Reading the interface of a minibinder against an acyl-CoA thioesterase

The target is a bacterial acyl-CoA thioesterase, an enzyme that hydrolyzes acyl-CoA thioesters.

Target sequence: MVPSYANFGGKVHGGVLLSLMDKIAYTCAATHAKAYCVTASVDSVDFVNPVEVGELVTLFASVNYVGRSSMEVGIKVISEDFRQEIVKHTNTSYFTMVAVDEETRKPTAVPGLILQTDQEVRRFVMGKLRKQLRAGHRRDLAELRKTLDQARNLLELEGEHCQLDTHLR

The site comprises a target strand (Gly54 to Val63), a neighboring helix bearing Leu20, Ile24, Cys28 and Thr31, and loops including Pro111 to Ile114.

The starting binder has 75 residues: MKLQIIKSIDGLKVKVEKDEKPIKVKDEDGKKIVYVYPETIAILKVLFDKDGNIVNLVNEDGELLSKEEIKKYLQ

Backbone model:
Amino acid sequence: MVPSYANFGGKVHGGVLLSLMDKIAYTCAATHAKAYCVTASVDSVDFVNPVEVGELVTLFASVNYVGRSSMEVGIKVISEDFRQEIVKHTNTSYFTMVAVDEETRKPTAVPGLILQTDQEVRRFVMGKLRKQLRAGHRRDLAELRKTLDQARNLLELEGEHCQLDTHLR
Amino acid sequence: MKLQIIKSIDGLKVKVEKDEKPIKVKDEDGKKIVYVYPETIAILKVLFDKDGNIVNLVNEDGELLSKEEIKKYLQ
């Protein structure tokens, strides 16, 4: 397999984009909350249309949903090749931001949202549902882990791309 | 009244649209004042120049660089 390092200079690394997304998520959330915020979670991000060097990237962020101290910031990323006048949707992602009191390091309440359009209502409801799904997913995995044992774990290896090395006992 | 605010983070300028003051409403029981905001929107525009460096396209006044200014980074 030929290394691709010689060619990656034309594409922006996903980590750079994630860093920009985190910065705008923080700025958006902290402005809403008038408080310091931390990133509690990021939903999965798929970079279907990669960003190329030489492209203009625009990130749009909005606070879609607020809980007591948590906020969901939805981020849309588009890129544009100025010479070809082509616009690509790179991804949409959802950051969960939590406002915290800097001295106590405990979550602090944020202002609520007033919803003015059907689109805002839909985004709020979807943010609520995503929060519920994340909590449910965490619970399901925790319960599955309680049912796994050494024998069950070994059965899960069948057909997978791995080799068990018993020398590491 | 909506304000367009320029926030800096790590040397990048982010344009934020936010109401100057929250809206005060009474809670369901009418017993206390809670503060709510309309949607807060933030916009960050950057260019990845030919060397892979980040160029922020929003100036101190919240205005985008012109197409002519942007094109010079692409040469």
């Amino acid at each position: 397999m030929v290394p691709s390092y010689a060619n990656f200079g034309g594409k922006v690394h996903g980590g750079v984009l994630l860093s920009l997304m985190d910065k705008i998520a923080y700025t958006c959330a902290a402005t809403h909350a008038k408080a310091y915020c931390v990133t509690a979670s990021v939903d999965s991000v798929d970079f279907v249309n990669p960003v190329e060097v030489g492209e203009l990237v625009t990130l749009f962020a909005s606070v879609n949903y607020v809980g007591r101290s948590s906020m969901e910031v939805g981020i849309k990323v588009i890129s544009e090749d100025f010479r070809q006048e082509i616009v690509k949707h790179t991804n949409t992602s959802y950051f969960t931001m939590v406002a915290v009191d800097e001295e106590t390091r405990k979550p602090t309440a944020v202002p609520g949202l007033i919803l003015q359009t059907d689109q805002e209502v839909r985004r709020f409801v979807m943010g609520k549902l995503r929060k519920q799904l994340r909590a449910g997913h965490r619970r399901d995995l925790a319960e599955l882990r309680k049912t796994l044992d050494q024998a069950r774990n070994l059965l899960e290896l069948e057909g997978e791309h791995c080799q068990l090395d018993t020398h590491l006992r | 009244m909506k304000l367009q605010i320029i926030k800096s983070i790590d040397g990048l300028k982010v344009k934020v649209e936010k109401d100057e003051k929250p809206i005060k409403v009474k809670d369901e029981d009418g017993k206390k004042i809670v503060y709510v905001y309309p949607e807060t929107i933030a916009i960050l525009k950057v260019l990845f120049d030919k060397d892979g460096n980040i160029v922020n396209l929003v100036n101190e006044d919240g205005e985008l660089l012109s197409k002519e200014e942007i094109k010079k980074y692409l040469q």

Binder strand 5 pairs with the target strand through backbone hydrogen bonds. All structures and outcomes here come from predictions of the interface, not from measurements. Mutations always refer to the binder, and each variant is compared with the baseline, the best design so far.

1. Problem: What does Tyr37Trp+Ala42Ile+Phe48Trp do? Solution: The variant is predicted to bind far worse. Binder residue 37 loses its hydrogen bonds to target Lys34, Gly112 and Ile114, and residue 48 loses target Leu17, Val51 and Glu55, although Ile42 adds target Thr27. The larger side chains may fit poorly, but none can be blamed alone. The starting design remains the baseline.

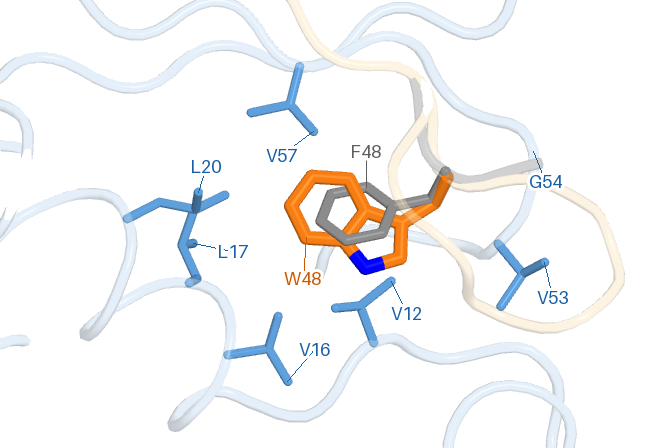
Phe48Trp, with the old side chain gray, the new one orange, and target residues including Val12, Val16 and Val57 blue. Here and below, any dashes link polar atoms that lie close in one sampled model; the discussion ignores those that don't recur across predictions.

2. Problem: How does Tyr37Phe+Leu74Gln compare? Solution: Predicted binding is about the same, so the baseline stays. Without the hydroxyl, binder Phe37 loses the hydrogen bond to target Lys34 but still lies against target His32 and Pro111, suggesting that bond is dispensable. In the binder helix, Gln74 replaces packing against target Gly54 with a hydrogen bond to its backbone.

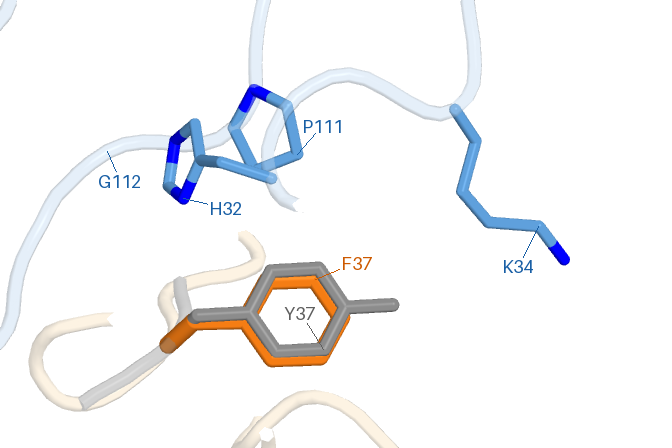
Tyr37Phe with target His32, Lys34, Pro111 and Gly112.

3. Problem: What follows from Leu12Ala+Glu39Ile? Solution: The prediction hardly changes, and neither mutation is kept. Binder Ala12 no longer reaches target Lys23. Loop residue 39 exchanges a salt bridge with target Arg123 and a like-charge approach to target Glu120 for packing that includes target Val63 and Leu113. Gains and losses may cancel.

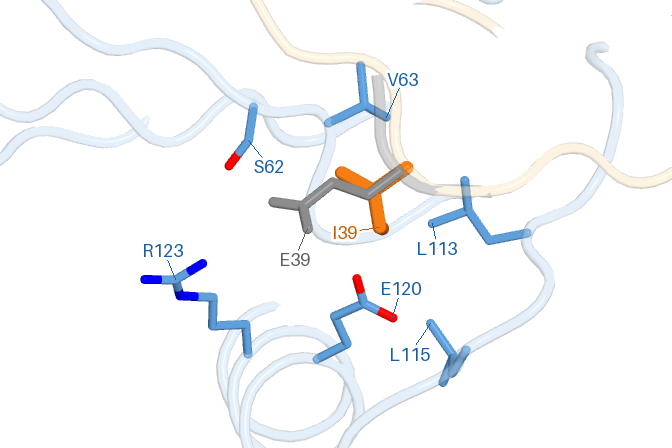
Glu39Ile with target Val63, Leu113, Glu120 and Arg123.

4. Problem: How does Thr40Leu+Ile41Phe+Ala42Gly fare? Solution: It is predicted to bind far worse and is dropped, with no reliable placement on the target. In the baseline, binder Thr40 and Ala42 pair with the backbone of target Val63 and Ala61 while touching the helix. Glycine's flexibility, or the added bulk beside it, may disturb this pairing.

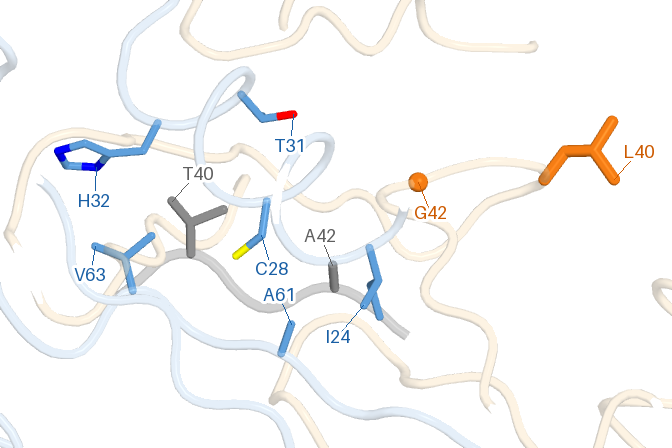
Thr40Leu+Ala42Gly laid onto the baseline pose, with target Ile24, Cys28, Thr31, Ala61 and Val63.

5. Problem: What is the effect of Ala42Leu+Leu64Phe? Solution: This pair is predicted to bind worse, and the baseline stands. Binder Leu42 keeps alanine's contacts and adds target Thr27, but binder Lys7, Ile9 and Leu12 each lose a previous helix contact. Since binder residue 64 has no lasting contact in either form, crowding at 42 is the likelier cause.

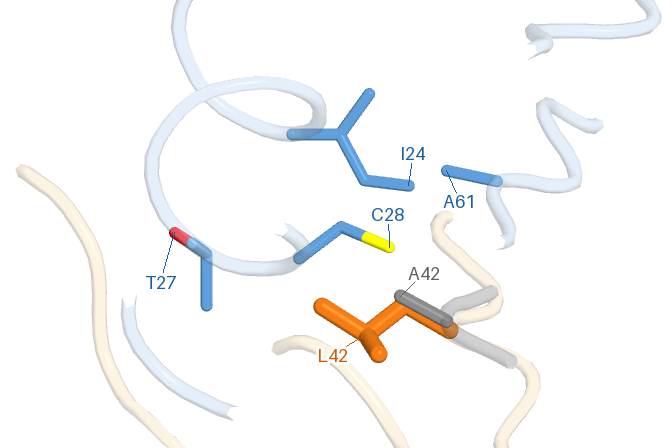
Ala42Leu with target Ile24, Thr27, Cys28 and Ala61.

6. Problem: What happens with Leu44Asn+Val46Gly+Lys50Ile? Solution: Predicted binding is far worse, and the variant is discarded without a trustworthy model of its contacts. Baseline Leu44 rests on target Leu20, Ile24 and Leu59, a hydrophobic patch that probably suits asparagine poorly. Glycine at binder position 46 could also loosen the pairing with target Val57.

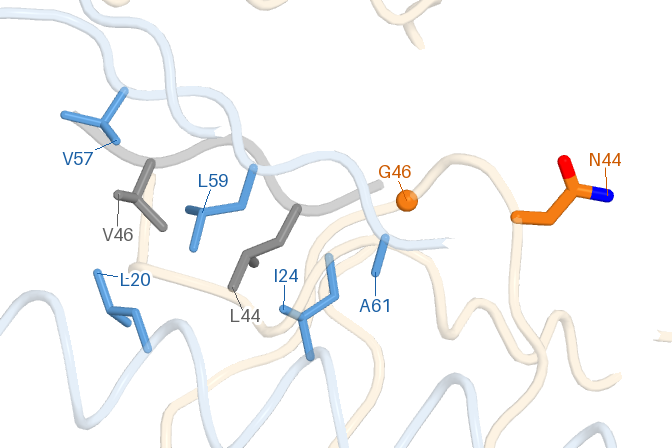
Leu44Asn+Val46Gly laid onto the baseline pose, with target Leu20, Ile24, Val57 and Leu59.

7. Problem: Where does Val46Phe+Ile70Val lead? Solution: It is predicted to bind about as well as the baseline, which stays. Binder Phe46 keeps its backbone bond and gains packing with target Leu20, Val57 and Leu59, while Val70 still meets target Phe82. Losses elsewhere, including binder Leu44 against target Ile24, may offset the gain.

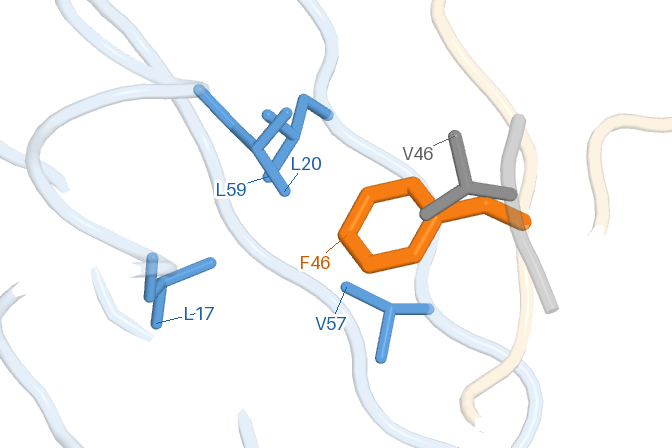
Val46Phe with target Leu17, Leu20, Val57 and Leu59.

8. Problem: What comes of Phe48Gln+Leu57Ile? Solution: The variant is predicted to bind far worse and is set aside. Its position on the target is uncertain. Baseline Phe48 sits among target Val12, Val16, Leu17, Leu20, Val51 and Val57. A polar amide there plausibly costs more than the conservative change at binder position 57, beside target Leu56.

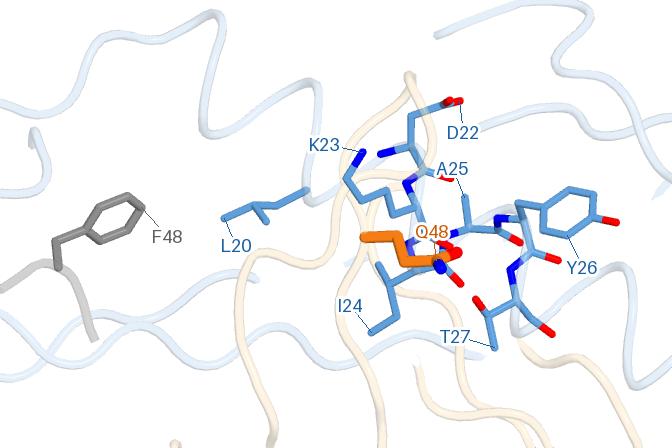
Phe48Gln laid onto the baseline pose, with target Leu20, Lys23, Ile24 and Thr27.

9. Problem: How does Glu39Asp+Ile43Arg+Val46Asn perform? Solution: Binding is predicted to be far worse, with no dependable complex, so nothing carries forward. In the baseline, binder Ile43 leans on target Phe60 and binder Val46 pairs with target Val57. Polar replacements may suit these surroundings badly, and the shorter Asp39 might miss target Arg123.

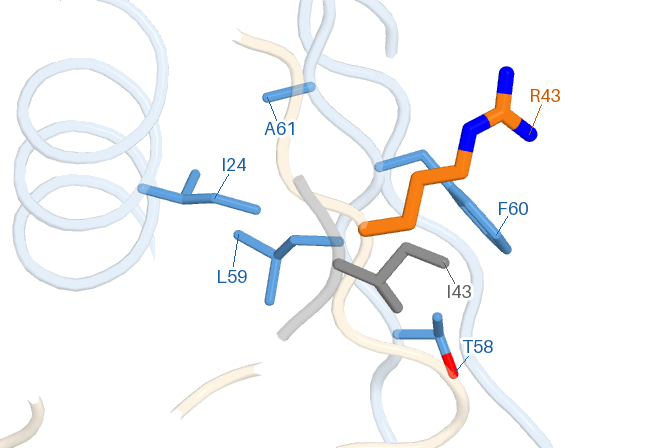
Ile43Arg laid onto the baseline pose, with target Thr58, Leu59, Phe60 and Ala61.

10. Problem: What about Ile43Trp+Val46Lys? Solution: The pair is predicted to bind far worse and is not retained. No clear binding arrangement emerges. Tryptophan may crowd target Phe60, or lysine may bring a charge too near the hydrophobic target Leu20 and Val57.

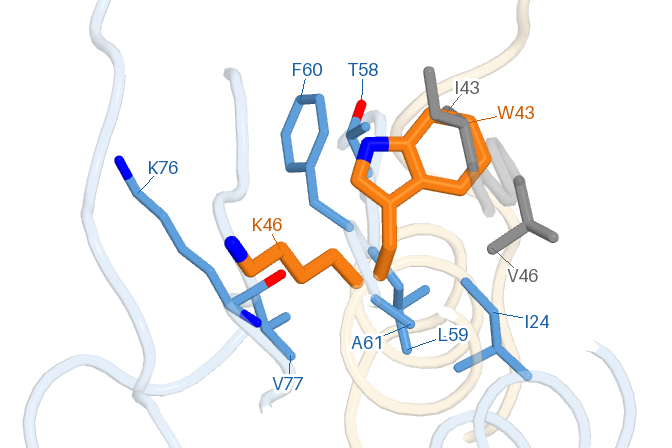
Ile43Trp+Val46Lys laid onto the baseline pose, with target Thr58, Leu59, Phe60 and Lys76.

11. Problem: What does Ala42Gln+Asp49Gln yield? Solution: Far worse predicted binding and an uncertain placement leave the baseline unchanged. Binder Asp49 only grazes target Val53 and Gly54, whereas binder Ala42 tucks against target Ile24 and Cys28. A long polar side chain in that small space seems the likelier problem.

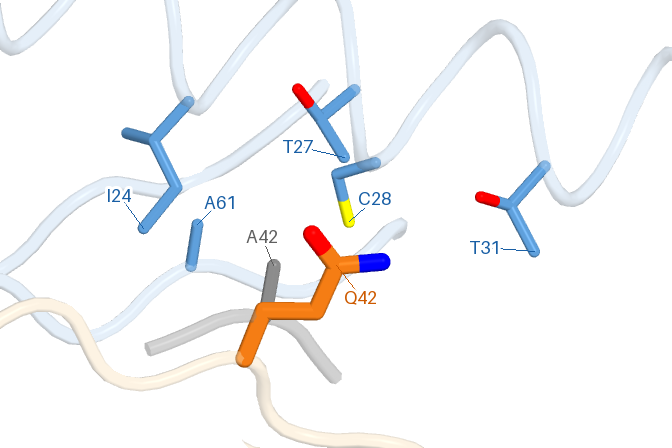
Ala42Gln with target Ile24, Thr27, Cys28 and Ala61.

12. Problem: How does Asp10Trp+Phe48Val turn out? Solution: It is predicted to bind far worse, and both mutations are dropped. Binder Trp10 touches target Lys23 and Tyr26 but forfeits the salt bridge to that lysine. Of the hydrophobic cluster, binder Val48 reaches only target Val12, suggesting that size matters here as well as hydrophobicity. Either loss could contribute.

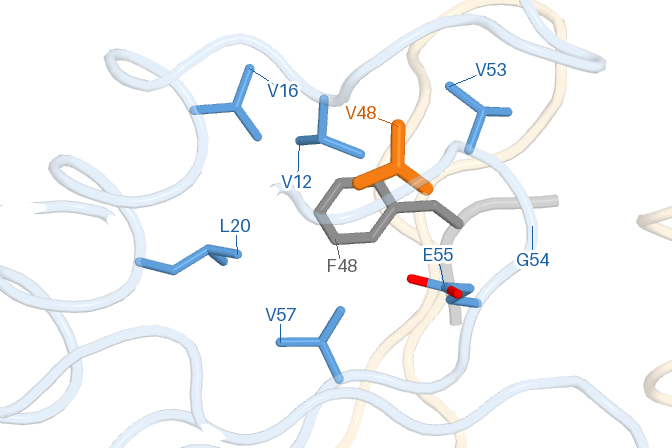
Phe48Val with target Val12, Val16, Leu20 and Val57.

13. Problem: What results from Tyr35Glu+Leu44Gln+Leu57Phe? Solution: The variant is predicted to bind far worse, cannot be placed reliably, and is discarded. Baseline Tyr35 bonds to target Gly112 through its backbone, which glutamate could also do. Polar Gln44 facing target Leu20 and Leu59 is more suspect, though added bulk near target Leu56 may matter too.

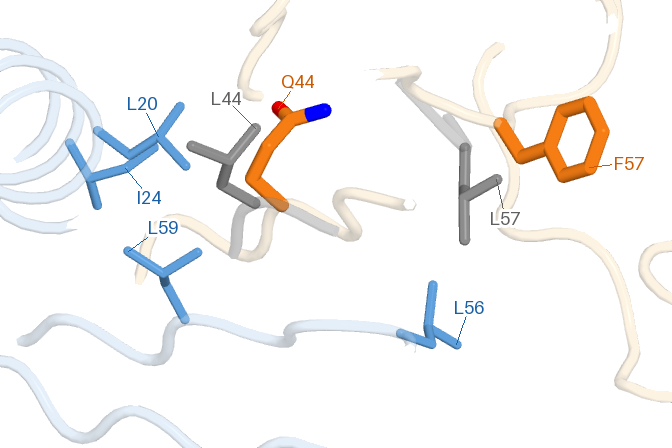
Leu44Gln+Leu57Phe with target Leu20, Ile24, Leu56 and Leu59.

14. Problem: How does the design respond to Lys7Pro+Glu39Phe+Thr40Ala? Solution: Predicted binding becomes far worse, with no credible docking geometry, so the baseline holds. Proline lacks a backbone NH and may distort binder strand 1, where Lys7 meets target Thr27. Binder Ala40 may also lose packing against target Thr31, while Phe39's role is unresolved.

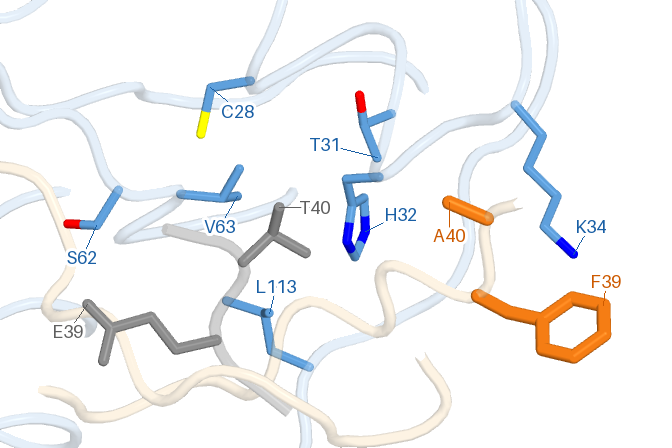
Glu39Phe+Thr40Ala laid onto the baseline pose, with target Thr31, Ser62, Val63 and Leu113.

15. Problem: What does Val14Ile+Val36Ala bring? Solution: It is predicted to bind better and becomes the baseline. On binder strand 2, Ile14 keeps target Thr27 and extends to target Ile24. On strand 4, Ala36 retains valine's contacts with target Gly112 and Ile114. Fuller helix packing or an easier fit against the loop may help, but the two are not tested separately.

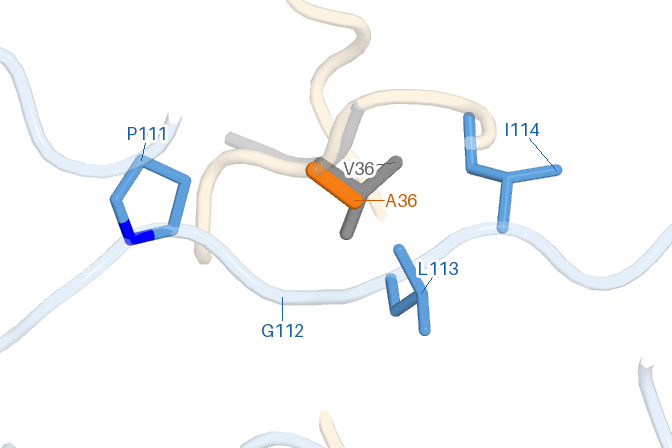
Val36Ala with target Pro111, Gly112, Leu113 and Ile114.

16. Problem: How does Val46Trp+Gly52Tyr compare with this baseline? Solution: It is predicted to bind far worse, with its orientation in doubt, and is not adopted. Tryptophan may exceed the space near target Leu20 and Val57 that accommodates phenylalanine. Alternatively, binder strand 6 may need the flexibility of Gly52, which only brushes target Tyr5 and Val53.

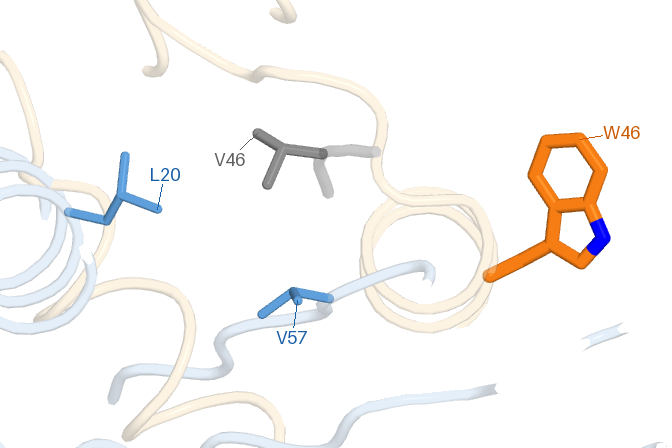
Val46Trp laid onto the baseline pose, with target Leu20 and Val57.

17. Problem: What happens with Lys13Leu+Lys18Tyr+Glu39Ser? Solution: The variant is predicted to bind better, and all three mutations are kept. Binder Tyr18 still touches target Thr31, losing a hydrogen bond but removing a positive charge near target Lys34. Binder Ser39 gives up the salt bridge to target Arg123, removes a negative charge near target Glu120, and hydrogen-bonds to the backbone of target Val63. Binder residue 13 has no persistent contact before or after. Reduced repulsion is a plausible explanation, though no mutation is isolated.

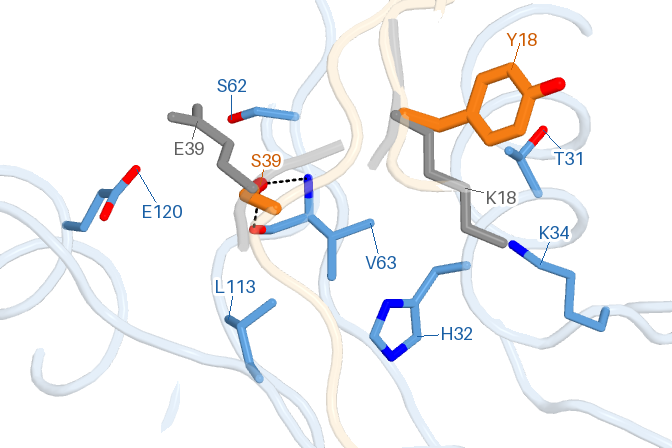
Glu39Ser+Lys18Tyr with target Thr31, Lys34, Val63 and Glu120.

The best design overall carries Lys13Leu+Val14Ile+Lys18Tyr+Val36Ala+Glu39Ser and is predicted to bind far better than the start, with a confidently modelled interface.

Final sequence: MKLQIIKSIDGLLIKVEYDEKPIKVKDEDGKKIVYAYPSTIAILKVLFDKDGNIVNLVNEDGELLSKEEIKKYLQ

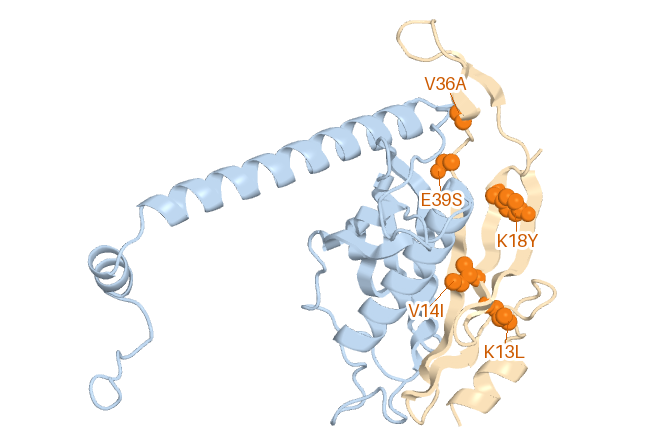
The whole final complex, with the target pale blue, the binder pale orange, and side chains that differ from the start as orange spheres.

The predictions favor a binder whose residues 40, 42, 44, 46 and 48 pair with the target strand. They prefer a small alanine at 42, a hydrophobic leucine at 44, valine or phenylalanine at 46, and phenylalanine in the hydrophobic cluster at 48, with Thr40 and Ile43 retained. Against the target loop, tyrosine or phenylalanine serves at binder position 37. The favored combinations also place isoleucine at 14, alanine at 36, and uncharged residues at 18 and 39, while keeping binder Asp10 opposite target Lys23.

Because every variant combines mutations, advice on single positions is an inference. With that limit, the predictions favor avoiding larger residues at binder position 42, polar residues at 43, 44, 46 and 48, valine at 48, tryptophan at 37, 43, 46 and 48, and new glycines or prolines in the contacting strands.